Q: A tryptophan sits in a loop beside acidic residues at this site. What protein is it part of?

A: The target is annotated as dihydrodipicolinate reductase from Alkalicaulis satelles, possibly just one domain, and the binder is a nanobody. All structures and outcomes here are predictions, untested by experiment.

Q: I have these sequences, numbered sequentially rather than by an antibody scheme.

Target: MKTVLFGAASALLLAAASFASPAGQVFEVTETNTAYTVSFDAEGGYVIETADGSATGVWTLEEGVLCLTAADTGENRCAPWTDLEVGQSDVTTDWSEDGAAISITRIE

Starting binder: EVQLVESGGGLVQAGGSLGLSCSASGLTLSTKATGWYRQAPGKQREFVARIFSNGRIDYADTVKGRFTISRDNAKNTVYLQMNSLKPEDTAVYYCSSRLFSLVYYWGQGTLVTVSS

Folding the sequences together gives this model.
């Protein structure tokens, strides 16, 4: 009697989608003539740092939609999450106040 | 250094009126979304009213028709006129100027107490 094991190397997809989140990532954002950074931790916190101070809050990612909720106001903003590699940039209007295009670059 | 200074808080009877002002230094309010939030004891800050750089105005549903926000660009000052006040309006009122999405400067707050 022999047990035939299939060397089915077929099961290797794809945990990548379950780890495609902002956790541990840092972004540089450029609006008009001003730049700031956004850092995401693995516990669902974010920090935004500007030349004039910082802001904190919580992030969630559900079905490809990133939502940020400000700790001081409880207000939130949601937009589609875009995976970037370190050094990649995207231009979007999803996070701007007035619909102006902003540049988002992943730096870590 | 950015500063926002609120004034005009105090004790008022239900049904009464009170005007708040917020003066700014170190930033120009006409180029920012600036407004008012309030915080009652044990509650999170909640939005009250905002005037955008282009003059558009938003109000929280709970204050629409009773509160009016305005801006005087020459004085770098934002005002909140509060009419028909209710005990539920009792809170510390904070002036806030929004630098970027979800990034806010805050004043020290002014207490409004509405007695029944």
């Amino acid at each position: 009697m022999k047990t035939v094991l299939f060397g089915a190397a077929s099961a290797l997809l794809l945990a990548a989608a379950s780890f495609a989140s902002p956790a541990g990532q840092v972004f540089e954002v450029t609006e008009t003539n001003t730049a700031y950074t956004v850092s995401f931790d693995a516990e669902g916190g974010y920090v935004i740092e500007t030349a004039d101070g910082s802001a904190t809050g919580v992030w969630t990612l559900e079905e490809g939609v990133l939502c940020l909720t400000a700790a001081d106001t409880g207000e939130n903003r949601c937009a589609p999450w875009t995976d970037l590699e370190v050094g990649q940039s995207d231009v979007t209007t999803d996070w701007s106040e007035d619909g102006a295009a902003i540049s988002i670059t992943r730096i870590e | 250094e950015v500063q926002l200074v609120e004034s005009g808080g105090g004790l008022v009877q239900a049904g009464g009126s009170l005007g708040l002002s917020c003066s700014a230094s170190g930033l120009t309010l006409s180029t920012k979304a600036t407004g008012w939030y309030r915080q009652a004891p044990g509650k999170q800050r909640e939005f009250v009213a905002r005037i955008f750089s282009n003059g558009r105005i938003d109000y929280a549903d709970t204050v629409k028709g009773r509160f009016t926000i305005s801006r005087d660009n020459a004085k770098n000052t934002v005002y909140l006129q509060m009419n028909s006040l209710k005990p539920e309006d009792t809170a510390v009122y904070y002036c806030s100027s929004r630098l970027f999405s979800l990034v806010y400067y805050w004043g020290q707050g002014t207490l409004v107490t509405v007695s029944s």

What happens when the first step changes the binder's Ser101, in CDR3, to Tyr?

A: Ser101 has no known partners, because the model cannot reliably place the starting design. With Tyr, it is about as likely to bind and remains unplaced, so the start stays the best design so far.

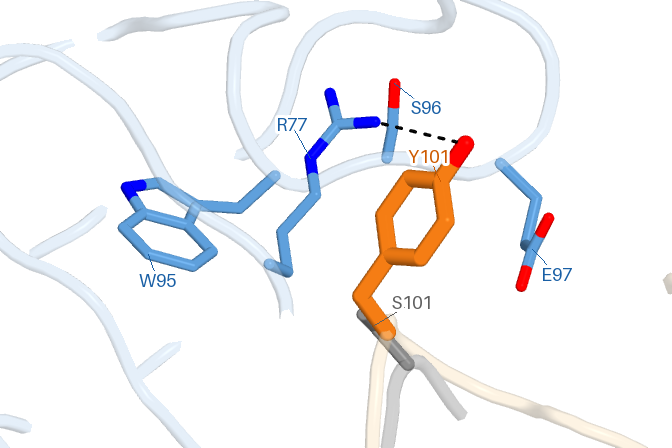
Ser101 to Tyr near target Arg77 and Trp95, with the old side chain gray, the new one orange and target residues blue. In every panel, a dashed line is a polar contact in that particular model; the discussion ignores those that don't recur across predictions.

Q: And its neighbor, Phe100 to Val?

A: Phe100 likewise has no defined contacts. The edited design is more likely to bind, by the model, and becomes the best design so far. Val100 rests against the target's Glu31, Thr34 and Tyr36, suggesting that a compact side chain fits these strands where a ring does not.

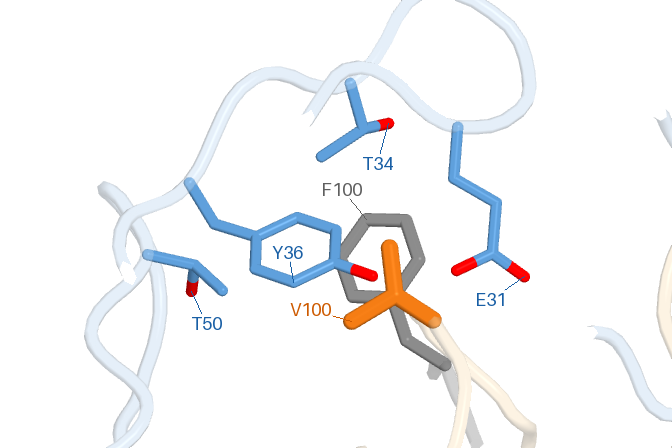
Phe100 to Val, with target Glu31, Thr34 and Tyr36.

Q: With Val100 carried forward, what about Ser101 to Lys?

A: Ser101 now hydrogen-bonds to the target's Glu31 and the backbone of Trp95. Lys is expected to make a weaker binder and is dropped. No reliable pose remains; despite the acids nearby, its charge may sit badly near the target's Arg77.

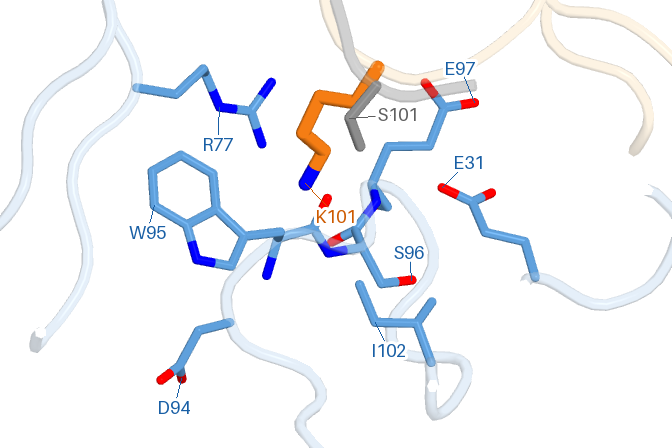
Ser101 to Lys, with target Glu31, Arg77 and Trp95.

Q: What does Arg98 to Gly do in the same loop?

A: Arg98 forms salt bridges with the target's Glu31, Glu97 and Asp98. Without it, the design is less likely to bind, by the model. The pose becomes uncertain, probably because Gly gives up that charge pairing and loosens the loop.

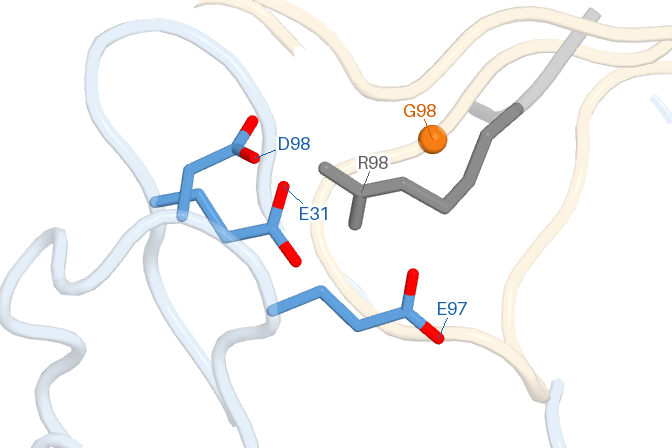
Arg98 to Gly, with target Glu31, Glu97 and Asp98.

Q: Next, Leu102 to Glu?

A: This CDR3 leucine lies against the target's Leu68, Glu75 and Arg77. A weaker binder is expected, so Leu stays. The model finds no convincing placement, plausibly because a carboxylate suits neither greasy Leu68 nor acidic Glu75.

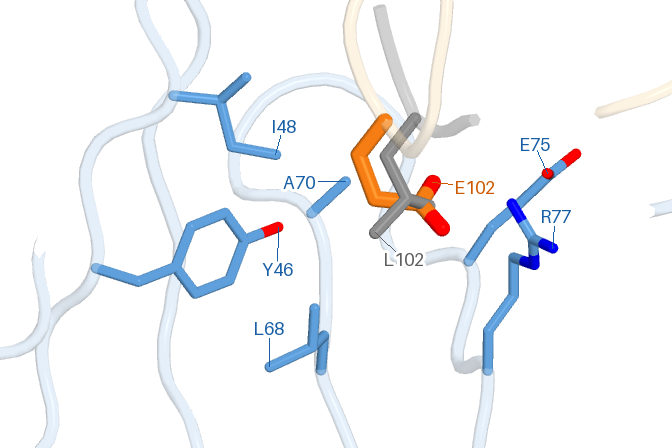
Leu102 to Glu, with target Leu68, Glu75 and Arg77.

Q: How does Ser101 to Ile fare?

A: Ser101 still has its hydrogen bonds to Glu31 and Trp95 of the target. With Ile, the design is expected to be a much stronger binder, making it the best design so far. Ile101 nestles against the target's Tyr36, Arg77 and Trp95, and covering those rings likely outweighs the lost bonds. Elsewhere, binder Arg50 gains a salt bridge to target Glu75, though it also approaches the like-charged Arg77.

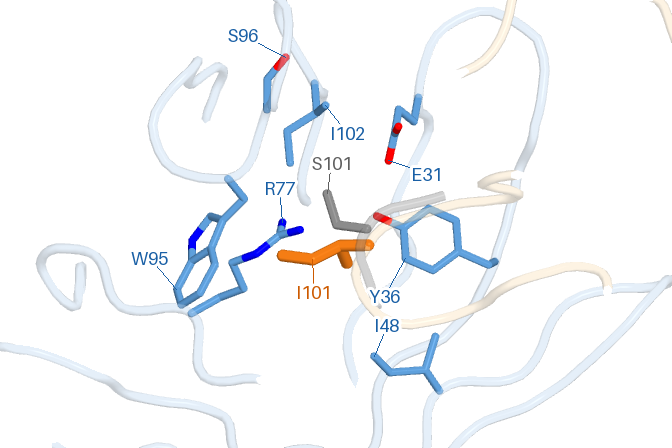
Ser101 to Ile, with target Tyr36, Arg77 and Trp95.

Q: Keeping Ile101, what about Phe52 to Tyr in CDR2?

A: Phe52 leans on the target's Glu97. The predicted chance of binding hardly moves, and Phe stays. Tyr makes the same contact, its hydroxyl apparently adding nothing.

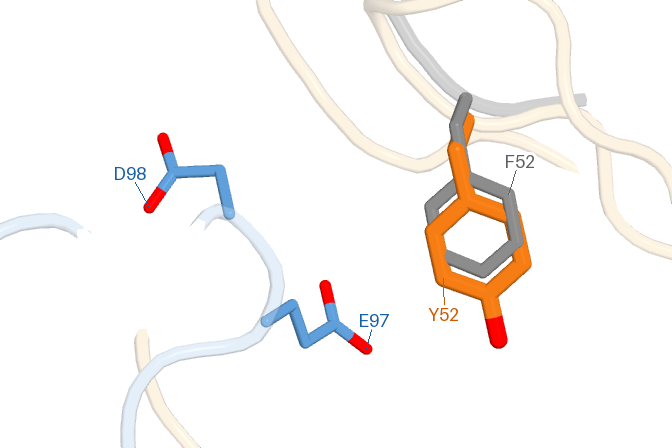
Phe52 to Tyr, with target Glu97 and Asp98.

Q: And Val100 to Tyr?

A: Val100 touches the target's Glu31, Thr34 and Tyr36. The model rates the Tyr design far less likely to bind. The ring keeps those partners, reaches target Thr50 and hydrogen-bonds to Asp52, but the binder's framework Gln44 loses the target loop from Ala71 to Thr73. The extra bulk may shift the whole nanobody.

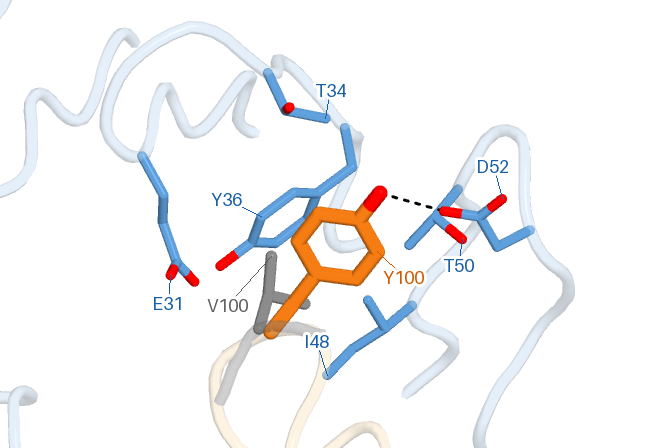
Val100 to Tyr, with target Thr34, Tyr36, Thr50 and Asp52.

Q: What comes of Leu102 to Val?

A: Leu102 contacts the target's Leu68, Glu75 and Arg77. Shortening it gives what is expected to be a far weaker binder. There is no dependable pose, so being hydrophobic seems insufficient here; Val probably lacks the reach.

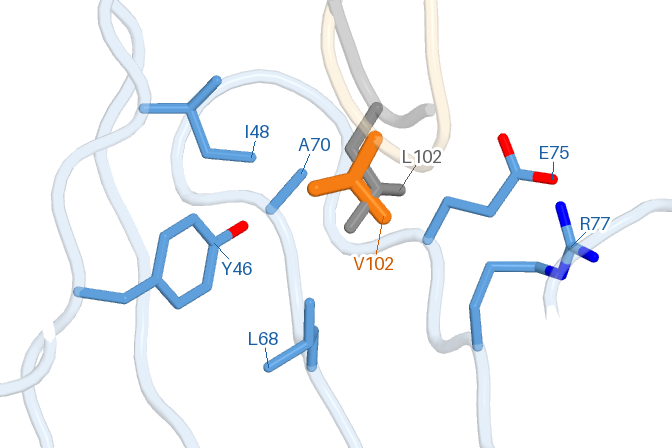
Leu102 to Val, with target Leu68, Glu75 and Arg77.

Q: What if one step combines Leu102 to Arg and Tyr105 to Leu?

A: Leu102 has those same partners, while Tyr105, also in CDR3, touches and hydrogen-bonds to the target's Asp52. The pair is much less likely to bind, by the model. Arg102 hydrogen-bonds to the backbone at target Leu68 and Glu75, Leu105 finds no lasting partner, and binder Arg50 loses its salt bridge. Either edit could be responsible.

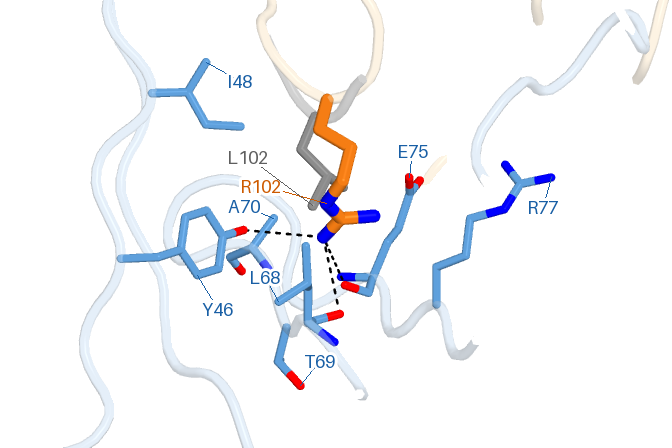
Leu102 to Arg, with target Leu68, Glu75 and Arg77.

Q: And Ser53 to Thr together with Leu102 to Phe?

A: Ser53, in CDR2, only grazes the target's Asp98, and Leu102 still meets Leu68, Glu75 and Arg77. This design is expected to be a stronger binder, and both edits enter the best design so far. Thr53 remains peripheral, whereas Phe102 spreads across the target's Tyr46, Leu68, Ala70, Glu75 and Asn76. The ring may fill this patch better, though neither edit is tried alone.

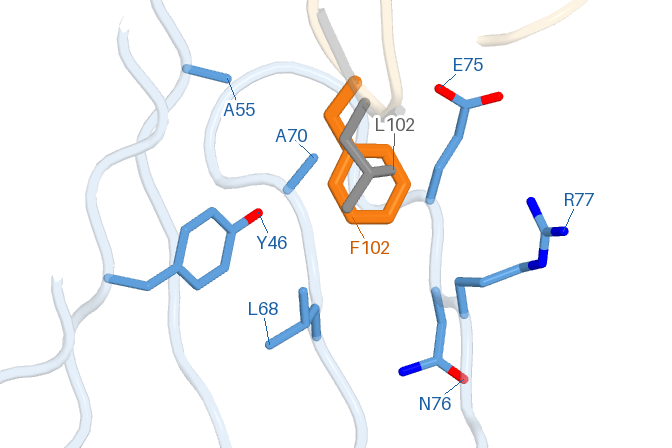
Leu102 to Phe, with target Tyr46, Leu68, Ala70, Glu75 and Asn76.

Q: From there, Val100 to Pro?

A: Val100 now sits on the target's Thr34 and Tyr36. By the model, Pro leaves the design far less likely to bind. It cannot be placed reliably, perhaps because Pro restricts the CDR3 backbone and removes an amide hydrogen.

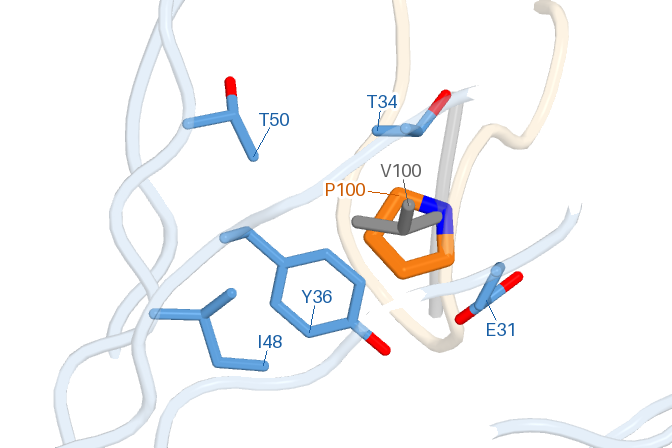
Val100 to Pro, with target Thr34 and Tyr36.

Q: What about Phe52 to Tyr alongside Tyr104 to Thr?

A: Phe52 now has no consistent partner, and Tyr104, in CDR3, hydrogen-bonds to the target's Glu75. A much weaker binder is expected. Tyr52 just brushes target Glu97, Thr104 skims Asp72 and Thr73, and the binder's framework Tyr37 also loses Glu75. Since Tyr52 alone was neutral in an earlier design, the short Thr is the likelier cause.

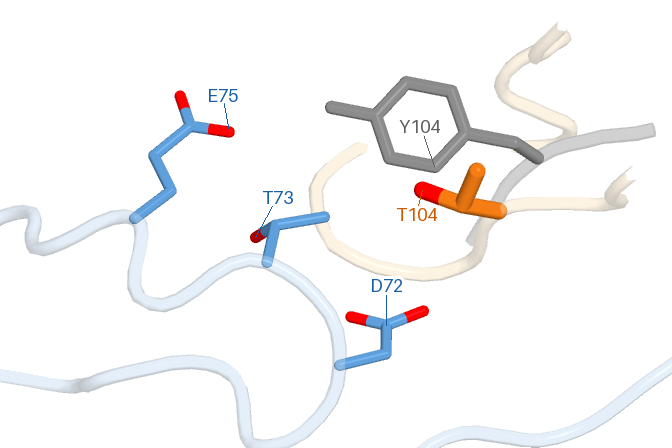
Tyr104 to Thr, with target Asp72, Thr73 and Glu75.

Q: How does Leu99 to Thr turn out?

A: Leu99, in CDR3, covers the target's Thr34, Thr50 and Asp52. The predicted likelihood of binding falls sharply. Thr99 holds no stable contact, presumably being too short and polar to cover that surface.

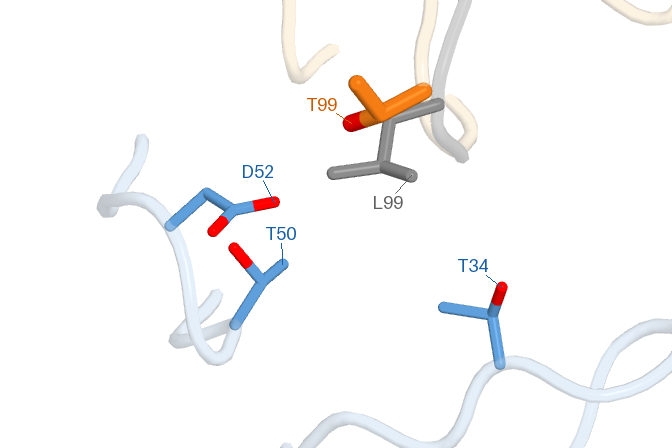
Leu99 to Thr, with target Thr34, Thr50 and Asp52.

Q: And Arg50 to Lys with Leu99 to Asn?

A: Arg50, in CDR2, pairs with the target's Glu75, and Leu99 lies as before. Together the edits are expected to give a far weaker binder. Lys50 switches to target Glu97, while Asn99 scarcely reaches Thr50 and Asp52. That echoes Thr99, but the redirected salt bridge may also matter.

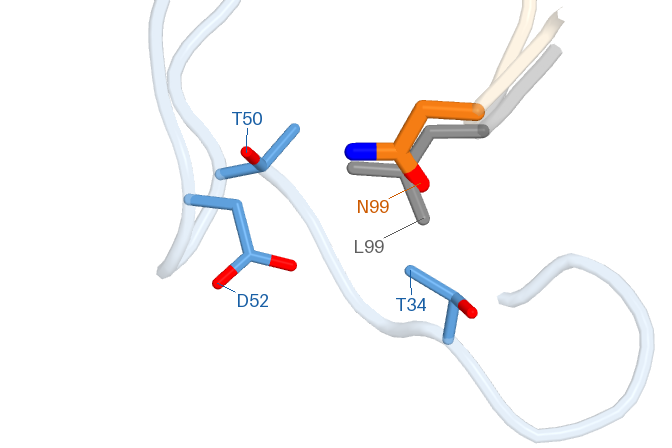
Leu99 to Asn, with target Thr34, Thr50 and Asp52.

Q: What does Val100 to Ala do?

A: Val100 rests on the target's Thr34 and Tyr36. The Ala design is about as likely to bind, by the model, and Val stays. Ala keeps the Tyr36 contact, suggesting that staying small matters more here than filling space.

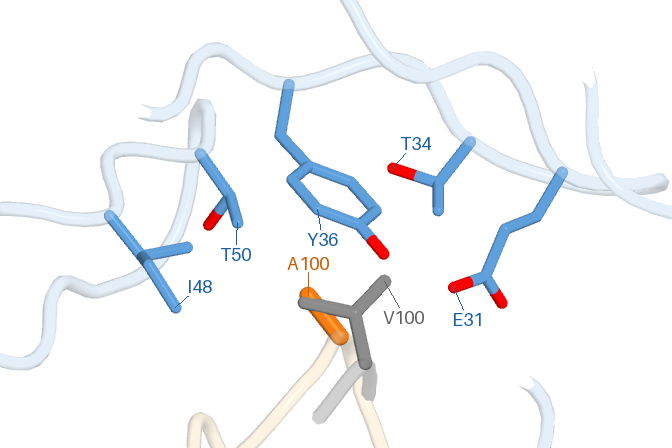
Val100 to Ala, with target Thr34 and Tyr36.

Q: And Tyr104 to Met?

A: Tyr104 donates its hydrogen bond to the target's Glu75. With Met, the design is expected to be a much weaker binder. Met104 only grazes Glu75 and cannot donate that bond. Like the Thr variant, this points to a need for both reach and a donor.

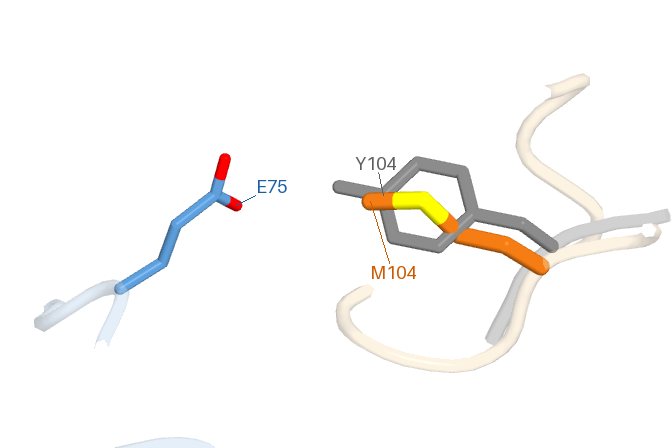
Tyr104 to Met, with target Glu75.

Q: Which design is best overall?

A: The one carrying Ser53 to Thr, Phe100 to Val, Ser101 to Ile and Leu102 to Phe. It has a confidently modelled interface and is predicted to be far more likely to bind than the start.

Final binder: EVQLVESGGGLVQAGGSLGLSCSASGLTLSTKATGWYRQAPGKQREFVARIFTNGRIDYADTVKGRFTISRDNAKNTVYLQMNSLKPEDTAVYYCSSRLVIFVYYWGQGTLVTVSS

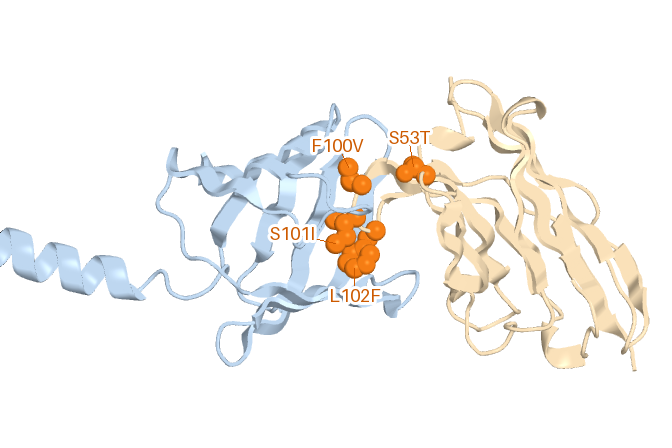
The final complex, with the target pale blue, the binder pale orange and side chains that differ from the start as orange spheres.

Q: So what does this target want from a binder?

A: The predictions favor a hydrophobic CDR3 stretch laid across the target's strands. That means Leu at binder position 99 over target Thr34 and Thr50, small Val or Ala at 100 against Tyr36, Ile at 101 by Trp95 and Arg77, and Leu or probably Phe at 102 on Leu68. Binder Val103, never varied, covers target Ile48.

Around this core, they favor partners for the target's acids: binder Arg98 for Glu31 and Glu97, Tyr105 for Asp52, and Tyr104, Tyr37 and Arg50 for Glu75. The predictions count against rings or Pro at binder position 100, charges at 101 or 102, shortening 99 or 102, and giving up Arg98 or Tyr104.